The target is an ATP-grasp domain-containing protein from Paenibacillus: MAVPARSNKWSKYKFMRNAAGLVPHLPATSPMSERSFREMSERYGRVVVKPVGGMQGQGIFHVSCLPDGRYEVQHENRKIKLAGRRETYAFLRKQIGSQGYIVQQSIDRATVGERAFDLRIIVQRKKNSRRWVVTGRVAKVVGSGYFVSNTSRKGQLLLLDEALGRSSLHRLSRKALQERIDGVALACAKTLTEHFPRQVIYGIDIGLDKRGNAWIFEGNLYPALSHFVKLKDKTMYRRIKAYGEGQ

The starting design is a 91-residue minibinder: MSEEKKRIVYTKIAYVEINPAGEPKVTEFRLATEVPADMPEEEARKRLAVDAAGQRAKAEREIAEAKAEAAKAGNRFYVIEDDKLESEPLN

A model of the two together, with the target as the first chain:
Amino acid sequence: MAVPARSNKWSKYKFMRNAAGLVPHLPATSPMSERSFREMSERYGRVVVKPVGGMQGQGIFHVSCLPDGRYEVQHENRKIKLAGRRETYAFLRKQIGSQGYIVQQSIDRATVGERAFDLRIIVQRKKNSRRWVVTGRVAKVVGSGYFVSNTSRKGQLLLLDEALGRSSLHRLSRKALQERIDGVALACAKTLTEHFPRQVIYGIDIGLDKRGNAWIFEGNLYPALSHFVKLKDKTMYRRIKAYGEGQ
Amino acid sequence: MSEEKKRIVYTKIAYVEINPAGEPKVTEFRLATEVPADMPEEEARKRLAVDAAGQRAKAEREIAEAKAEAAKAGNRFYVIEDDKLESEPLN
């Protein structure tokens, strides 16, 4: 059974790459095959292999080409070093089975301490409005020894301003970074809504690289709000819920 | 036209590093080579020992380095060597 477009990372990537303003914010992405894995891993040195339809960081493999020709695959807190590309692809195929996957350029993310972080940005609109607004921002810092922030090992949640101030990007303007992040999230929502015209909420997953450039990892049509519930200050969660309950 | 099917045969070495908080990390090394798909297991094991000798040397060096770093950090360190020969089809 094919993965419906609303949950399909490859379909949504294709929608986004047709928007010229989003293209600079999209990591290179292809459907997983032996050819695409070879070409992408050789070109970028590090790739992320993830399911077309999965969620919450499930089934994600981070693959690095090492200087000595070996490959390192990380899944959760486990690393495996493999002798070459053919063996690595065979290993990944065995783990994946018949499930649809994509291979995506790995972005070298900004860090808090030594741990990478991703952003979840909630954008909403009123029914029948064209105006999208940002209603929530949270940083998700990966757990020790993990690549993904949303695995069985919980990371740390921070408000965006706090994360930026404590991060490897602390010398850049936090206001400028937030405006960049918001602008990318809003443009993503507008673009996806051309294909999902009844949508009124998205959770946009964004990463920042070491230079502060914003990268879109996914636009989620059914965002869980659990991260906002877990924040000590519930103001943002209540704002998101109140916005959705209004007309 | 393919004349010969092949498989990957391998054995594994792993180490587990456990920090003072009790959180484990696992690193695994496959020692691998390609053999004809119909090669008997005993012959494949001998071929692997020869072909993967360099891989074993690299793994042993990296394990020794990891053990030294674990000692400096106060981490517990365990090596697991699995001599079971495993195989997977290769196309």

The site centers on a target strand, R78 to L82, where basic and hydrophobic side chains mix. Around it lie the target's D68, R70 and N77, a helix running through R86, E87 and K94, and loop residues S144, G145 and K154. The binder pairs its second strand with the target strand through backbone hydrogen bonds.

All structures and binding changes here are computed rather than measured, and reflect how a structure prediction model rates each variant's interface. Each variant is compared with the parent sequence, the best design up to that point.

What happens when V26I, in the binder's second strand, is combined with K58R in its first helix? The variant is predicted to bind better. I26 keeps valine's packing against target R78 and its backbone pairing with K79, and adds a backbone hydrogen bond to target N77. Binder K58 only grazed target D68, whereas R58 rests against target R70 despite their like charges. Extended strand pairing may explain the gain, though neither replacement is tested alone. Both enter the parent sequence.

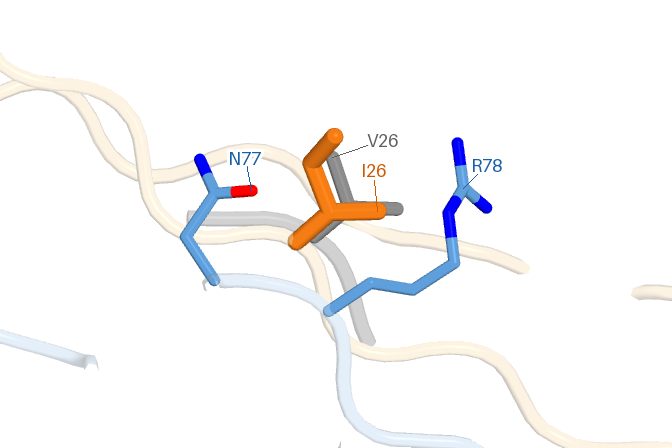
V26I beside target N77 and R78, with the old side chain in gray, the new one in orange and target residues in blue. Throughout, dashed lines are the polar contacts of just the one model drawn; the text counts only contacts that most of the models share.

How does the binder respond to E34A, at the far end of its second strand? Predicted binding is greatly reduced. E34 forms a salt bridge with target R86, and the alanine variant cannot be placed on the target with confidence. A methyl group has neither the reach nor the charge to meet arginine, which suggests that this bridge helps anchor the strand.

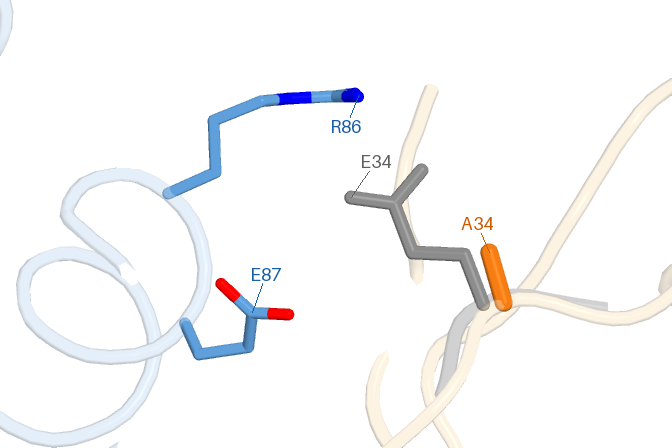
E34A laid onto the parent's pose, with target R86 and E87.

What do P24H and E28M do together in the same strand? This pair is predicted to bind far worse. In the parent sequence, the backbone of P24 hydrogen-bonds to target N77. Binder E28 pairs with the backbone of target K79 and K81, lies against I80 and now forms a salt bridge with R78. No reliable pose emerges for the variant. Losing proline's rigidity or glutamate's charge could each be responsible.

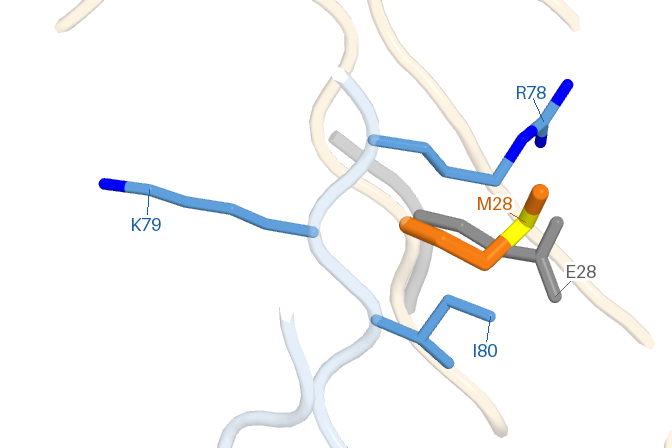
E28M overlaid on the parent's pose, near target R78, K79 and I80.

What is the effect of L90Q, in the loop at the binder's C terminus? It sharply reduces predicted binding. L90 sits against target R86, whereas the glutamine variant has no dependable placement. Arginine has a hydrocarbon stem beneath its charged tip, and leucine probably covers that stem better than a polar amide can.

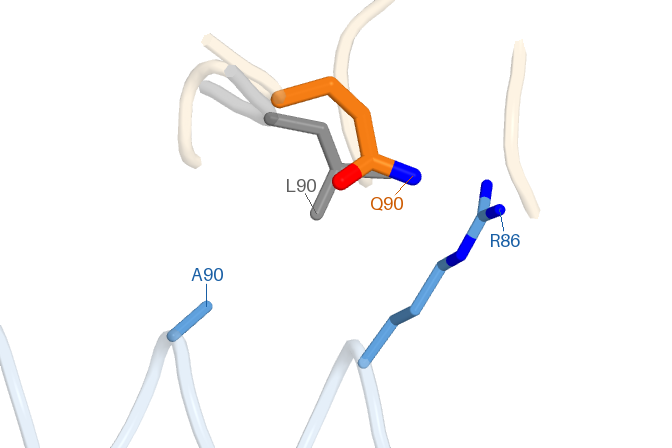
L90Q with target R86 and A90.

How does a variant fare with R30Y in the second strand and E88D in the fourth? It is predicted to bind much worse. Binder R30 pairs with the backbone of target K81 and touches L82 and F91, while binder E88 packs and forms a salt bridge with target K94. The variant's own contacts are uncertain. A rigid ring may fit poorly where arginine bends, or aspartate may fall short of the lysine, but the two effects cannot be separated.

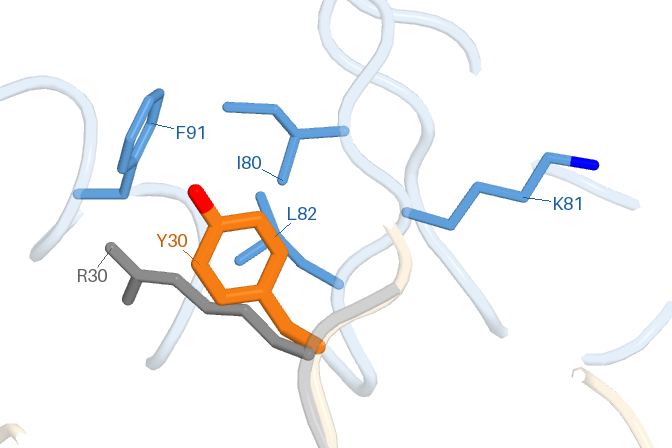
R30Y laid onto the parent's pose, among target I80, K81, L82 and F91.

What follows from E23G, near the start of the binder's second strand? Predicted binding is reduced. E23 only brushes target S144 and K154, and glycine makes no lasting contact. So small a loss hardly explains the result, although glycine's flexibility may also loosen the strand.

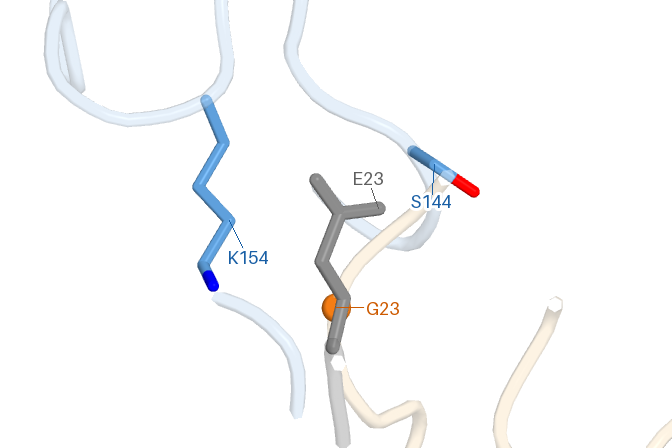
E23G near target S144 and K154.

What if the binder's second strand carries I26D? The variant is predicted to bind far worse. I26 lies along target R78 and pairs with the backbone of N77 and K79, but with aspartate the model settles on no convincing complex. An acid might seem a natural partner for arginine. However, aspartate offers little nonpolar surface and is a poor strand former, which probably outweighs any attraction.

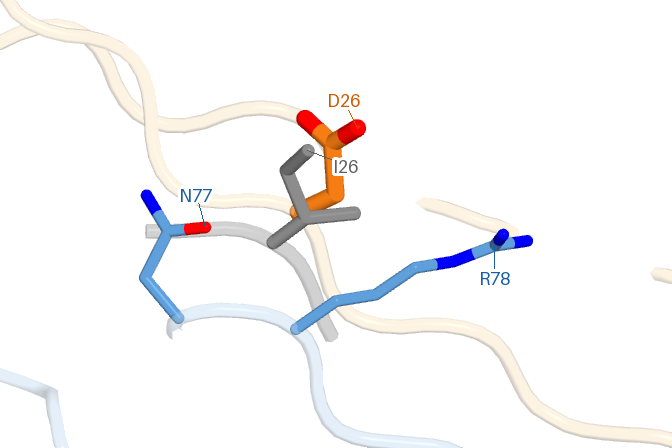
I26D beside target N77 and R78.

Where does E28D in the second strand, joined by E62K in the first helix, leave the design? Predicted binding is heavily reduced, and the pose becomes uncertain. Aspartate keeps the charge of binder E28 but has less reach toward target R78 and I80. Binder E62 forms salt bridges with target R70 and K81, so lysine there could be repelled by both, even though it might suit nearby target D68. Either replacement could account for the loss.

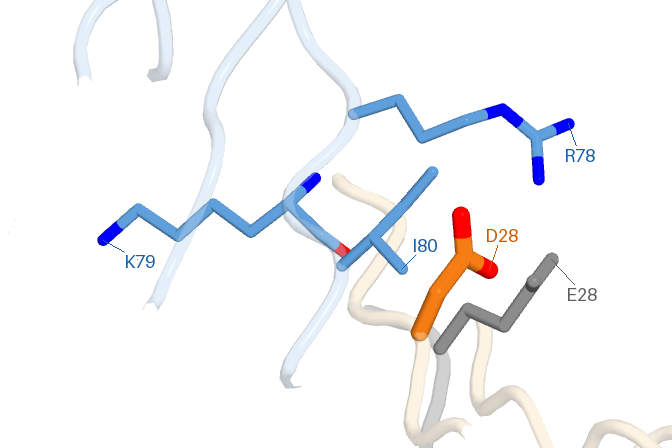
E28D overlaid on the parent's pose, with target R78, K79 and I80.

What comes of making F29Y and A32S, both in the second strand? Predicted binding is improved. Y29 leans on target K81 just as phenylalanine did. A32 had no stable contact, whereas S32 hydrogen-bonds to target E87, a good match for a small hydroxyl donor. That bond is a plausible source of the gain, but the tyrosine may contribute too. The parent sequence takes on both replacements.

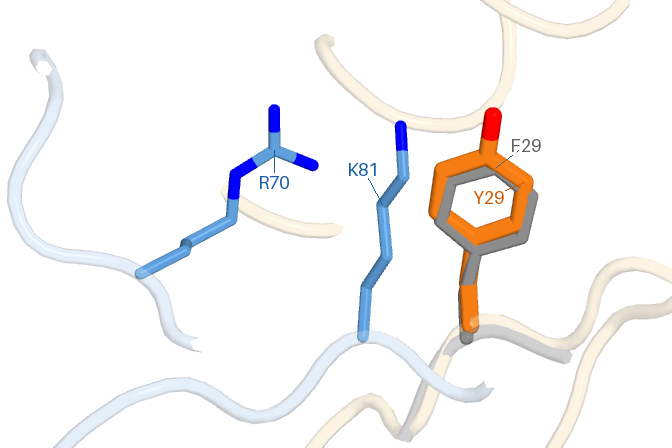
F29Y with target R70 and K81.

How do I26W and E28M, neighbors on one face of the second strand, affect the binder? Together they are predicted to bind much worse. Both original residues contact target R78, I26 through packing and E28 through a salt bridge, and the variant yields no trustworthy pose. Tryptophan may crowd the paired strands, while methionine removes the charge. The effect of tryptophan alone remains unknown.

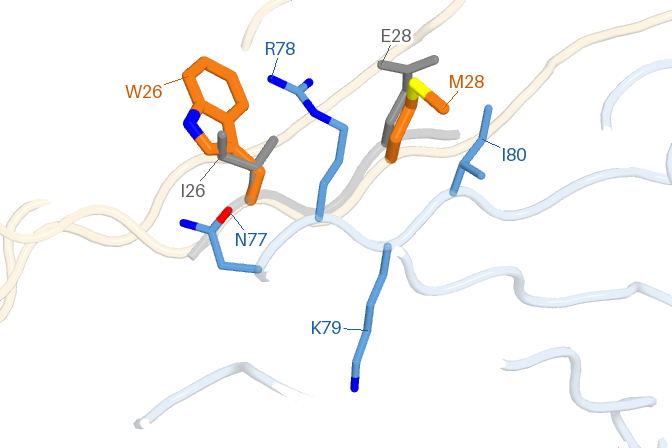
I26W and E28M laid onto the parent's pose, along target N77, R78, K79 and I80.

What does R30F do in the middle of that strand? Predicted binding is greatly reduced. In the current parent sequence, R30 pairs with the backbone of target K81, touches L82 and E87, and forms a salt bridge with E87. Phenylalanine cannot make that bridge, and the variant's placement is unresolved. Taken with the earlier tyrosine variant, this suggests that a flexible, basic side chain suits the position better than a ring.

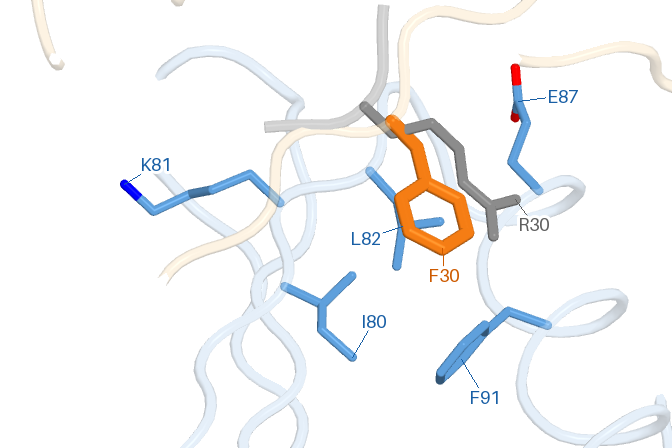
R30F overlaid on the parent's pose, among target I80, K81, L82, E87 and F91.

What happens with E28M by itself? The binder is predicted to bind far worse, with no well-defined pose. Methionine could in principle keep the backbone bonds to target K79 and K81 and cover I80, but it cannot form a salt bridge with R78. Charge therefore seems to matter here. This replacement might be enough to explain both earlier pairs that contained it, though that does not show its partners to be harmless.

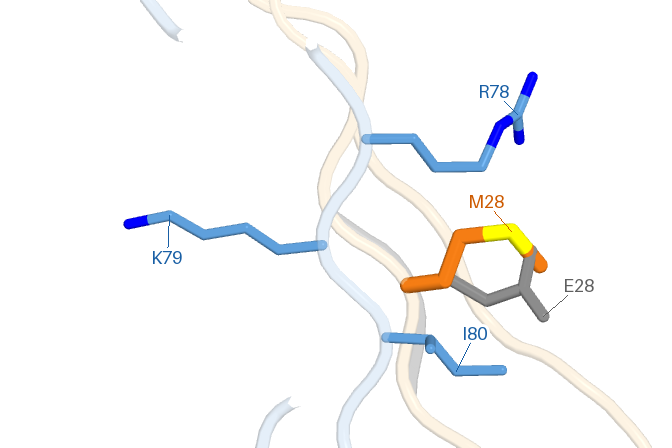
E28M laid onto the parent's pose, beside target R78, K79 and I80.

What is the result of E23D in the second strand with E62Q in the first helix? Predicted binding is strongly reduced, and the model cannot dock the variant reliably. E23D shortens a side chain that only skims target S144 and K154. E62Q removes the charge that engages target R70 and K81. Losing those salt bridges looks the likelier cause, but no variant isolates it.

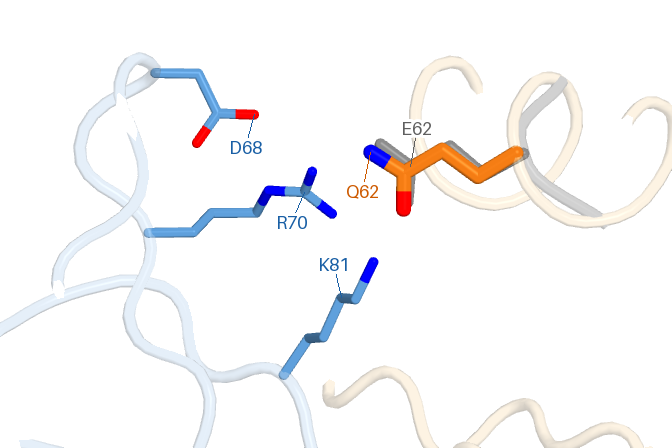
E62Q overlaid on the parent's pose, with target D68, R70 and K81.

How does I26D behave now that the parent sequence includes Y29 and S32? Again the variant is predicted to bind far worse, and no clear pose is found. Binder I26 still rests on target R78 and pairs with N77 and K79 in this parent. The changes farther along the strand apparently cannot make up for an aspartate here.

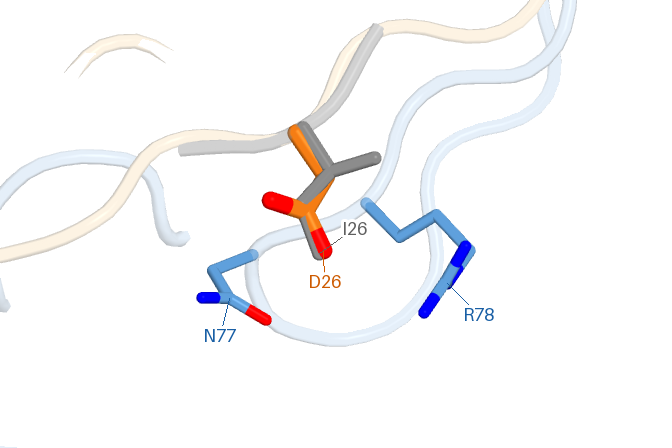
I26D laid onto the parent's pose, near target N77 and R78.

What about E23W with K25R, both early in the second strand? This combination reduces predicted binding by a wide margin. Binder E23 lies at the fringe of target S144 and K154, and binder K25 sits against target G145. Both new side chains are bulkier and may fit poorly beside these loop residues, but without a credible pose the cause stays open.

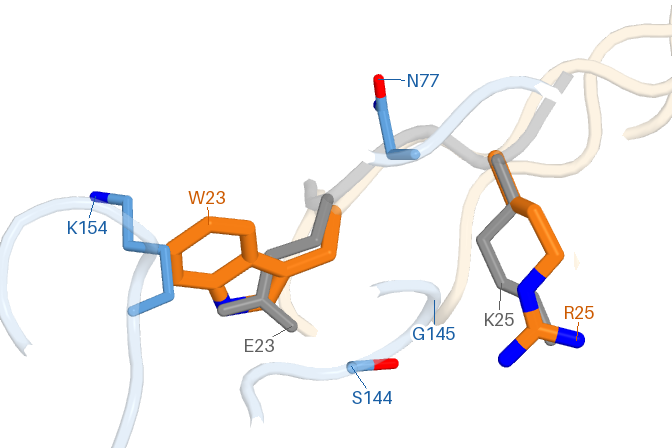
E23W and K25R overlaid on the parent's pose, with target N77, S144, G145 and K154.

What happens when Y10F, in the binder's first strand, accompanies R30F? The variant is predicted to bind much worse, and its position on the target is uncertain. Y10 has no persistent target contact, while replacing R30 again removes the salt bridge to target E87. R30F alone gives a large loss, so the result says little about Y10F except that it offers no rescue.

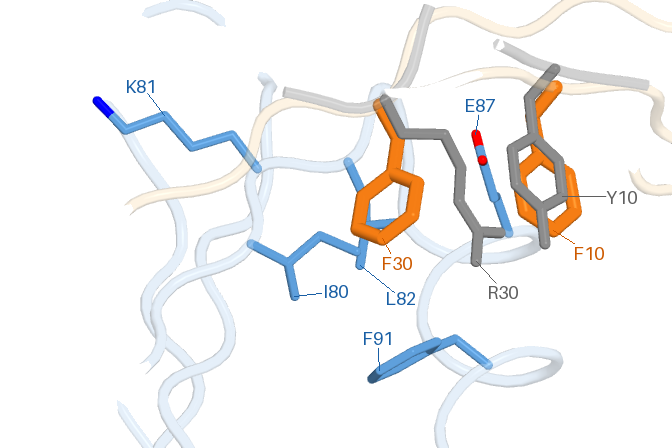
R30F and Y10F laid onto the parent's pose, with target I80, K81, L82, E87 and F91.

How does the binder fare with E23Q in its second strand? It is predicted to bind better. Where glutamate made only glancing contact with target S144 and K154, glutamine packs against K154. The acid formed no salt bridge with that lysine, so a neutral side chain of the same length may give up little and settle more closely. The replacement is kept.

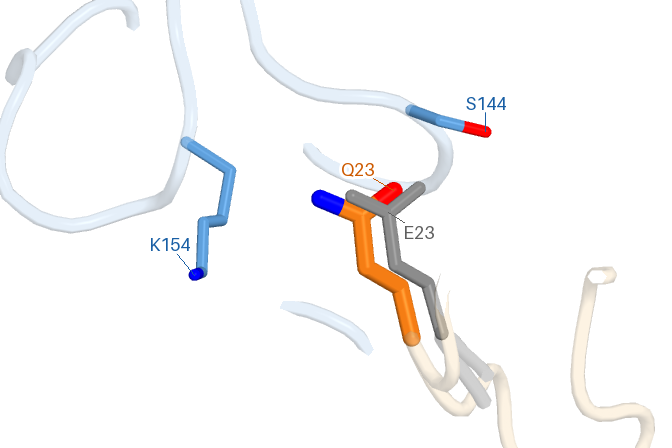
E23Q beside target S144 and K154.

The best design overall carries E23Q, V26I, F29Y, A32S and K58R, and is predicted to bind far better than the start: MSEEKKRIVYTKIAYVEINPAGQPKITEYRLSTEVPADMPEEEARKRLAVDAAGQRARAEREIAEAKAEAAKAGNRFYVIEDDKLESEPLN

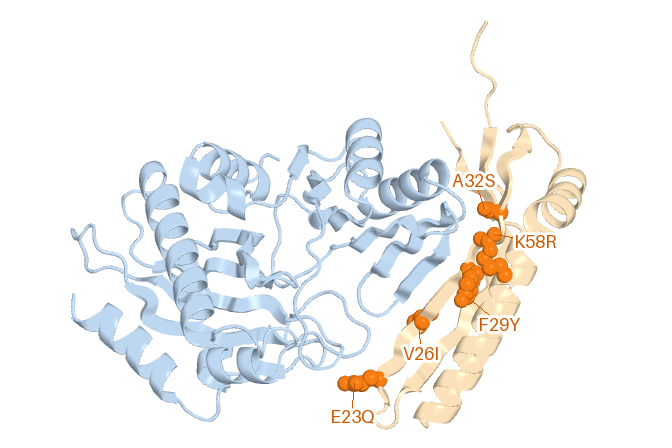
The final complex, with the target in pale blue, the binder in pale orange and side chains that differ from the start as orange spheres.

Against this target, the predictions favor a binder strand that pairs with the backbone of target N77, K79 and K81. Along that binder strand they favor isoleucine at 26 and glutamate at 28 for target R78, arginine at 30 for target E87, and glutamate at 34 for target R86, which binder L90 also covers. Single replacements support each of these positions, as well as a neutral glutamine at 23 against target K154.

The evidence for other binder residues comes only from paired replacements. Y29 rests on target K81, S32 hydrogen-bonds to target E87, and R58 forms a salt bridge with target D68 in the final complex. Binder E62 meets the charges of target R70 and K81, and binder E88 meets target K94.

The predictions disfavor stripping the charge from the binder's salt bridges, placing an aromatic ring at 30, putting aspartate at 26 or glycine at 23, and exchanging the leucine at 90 for a polar amide. They favor modest changes that preserve the strand pairing and its charge partners while adding contact around them.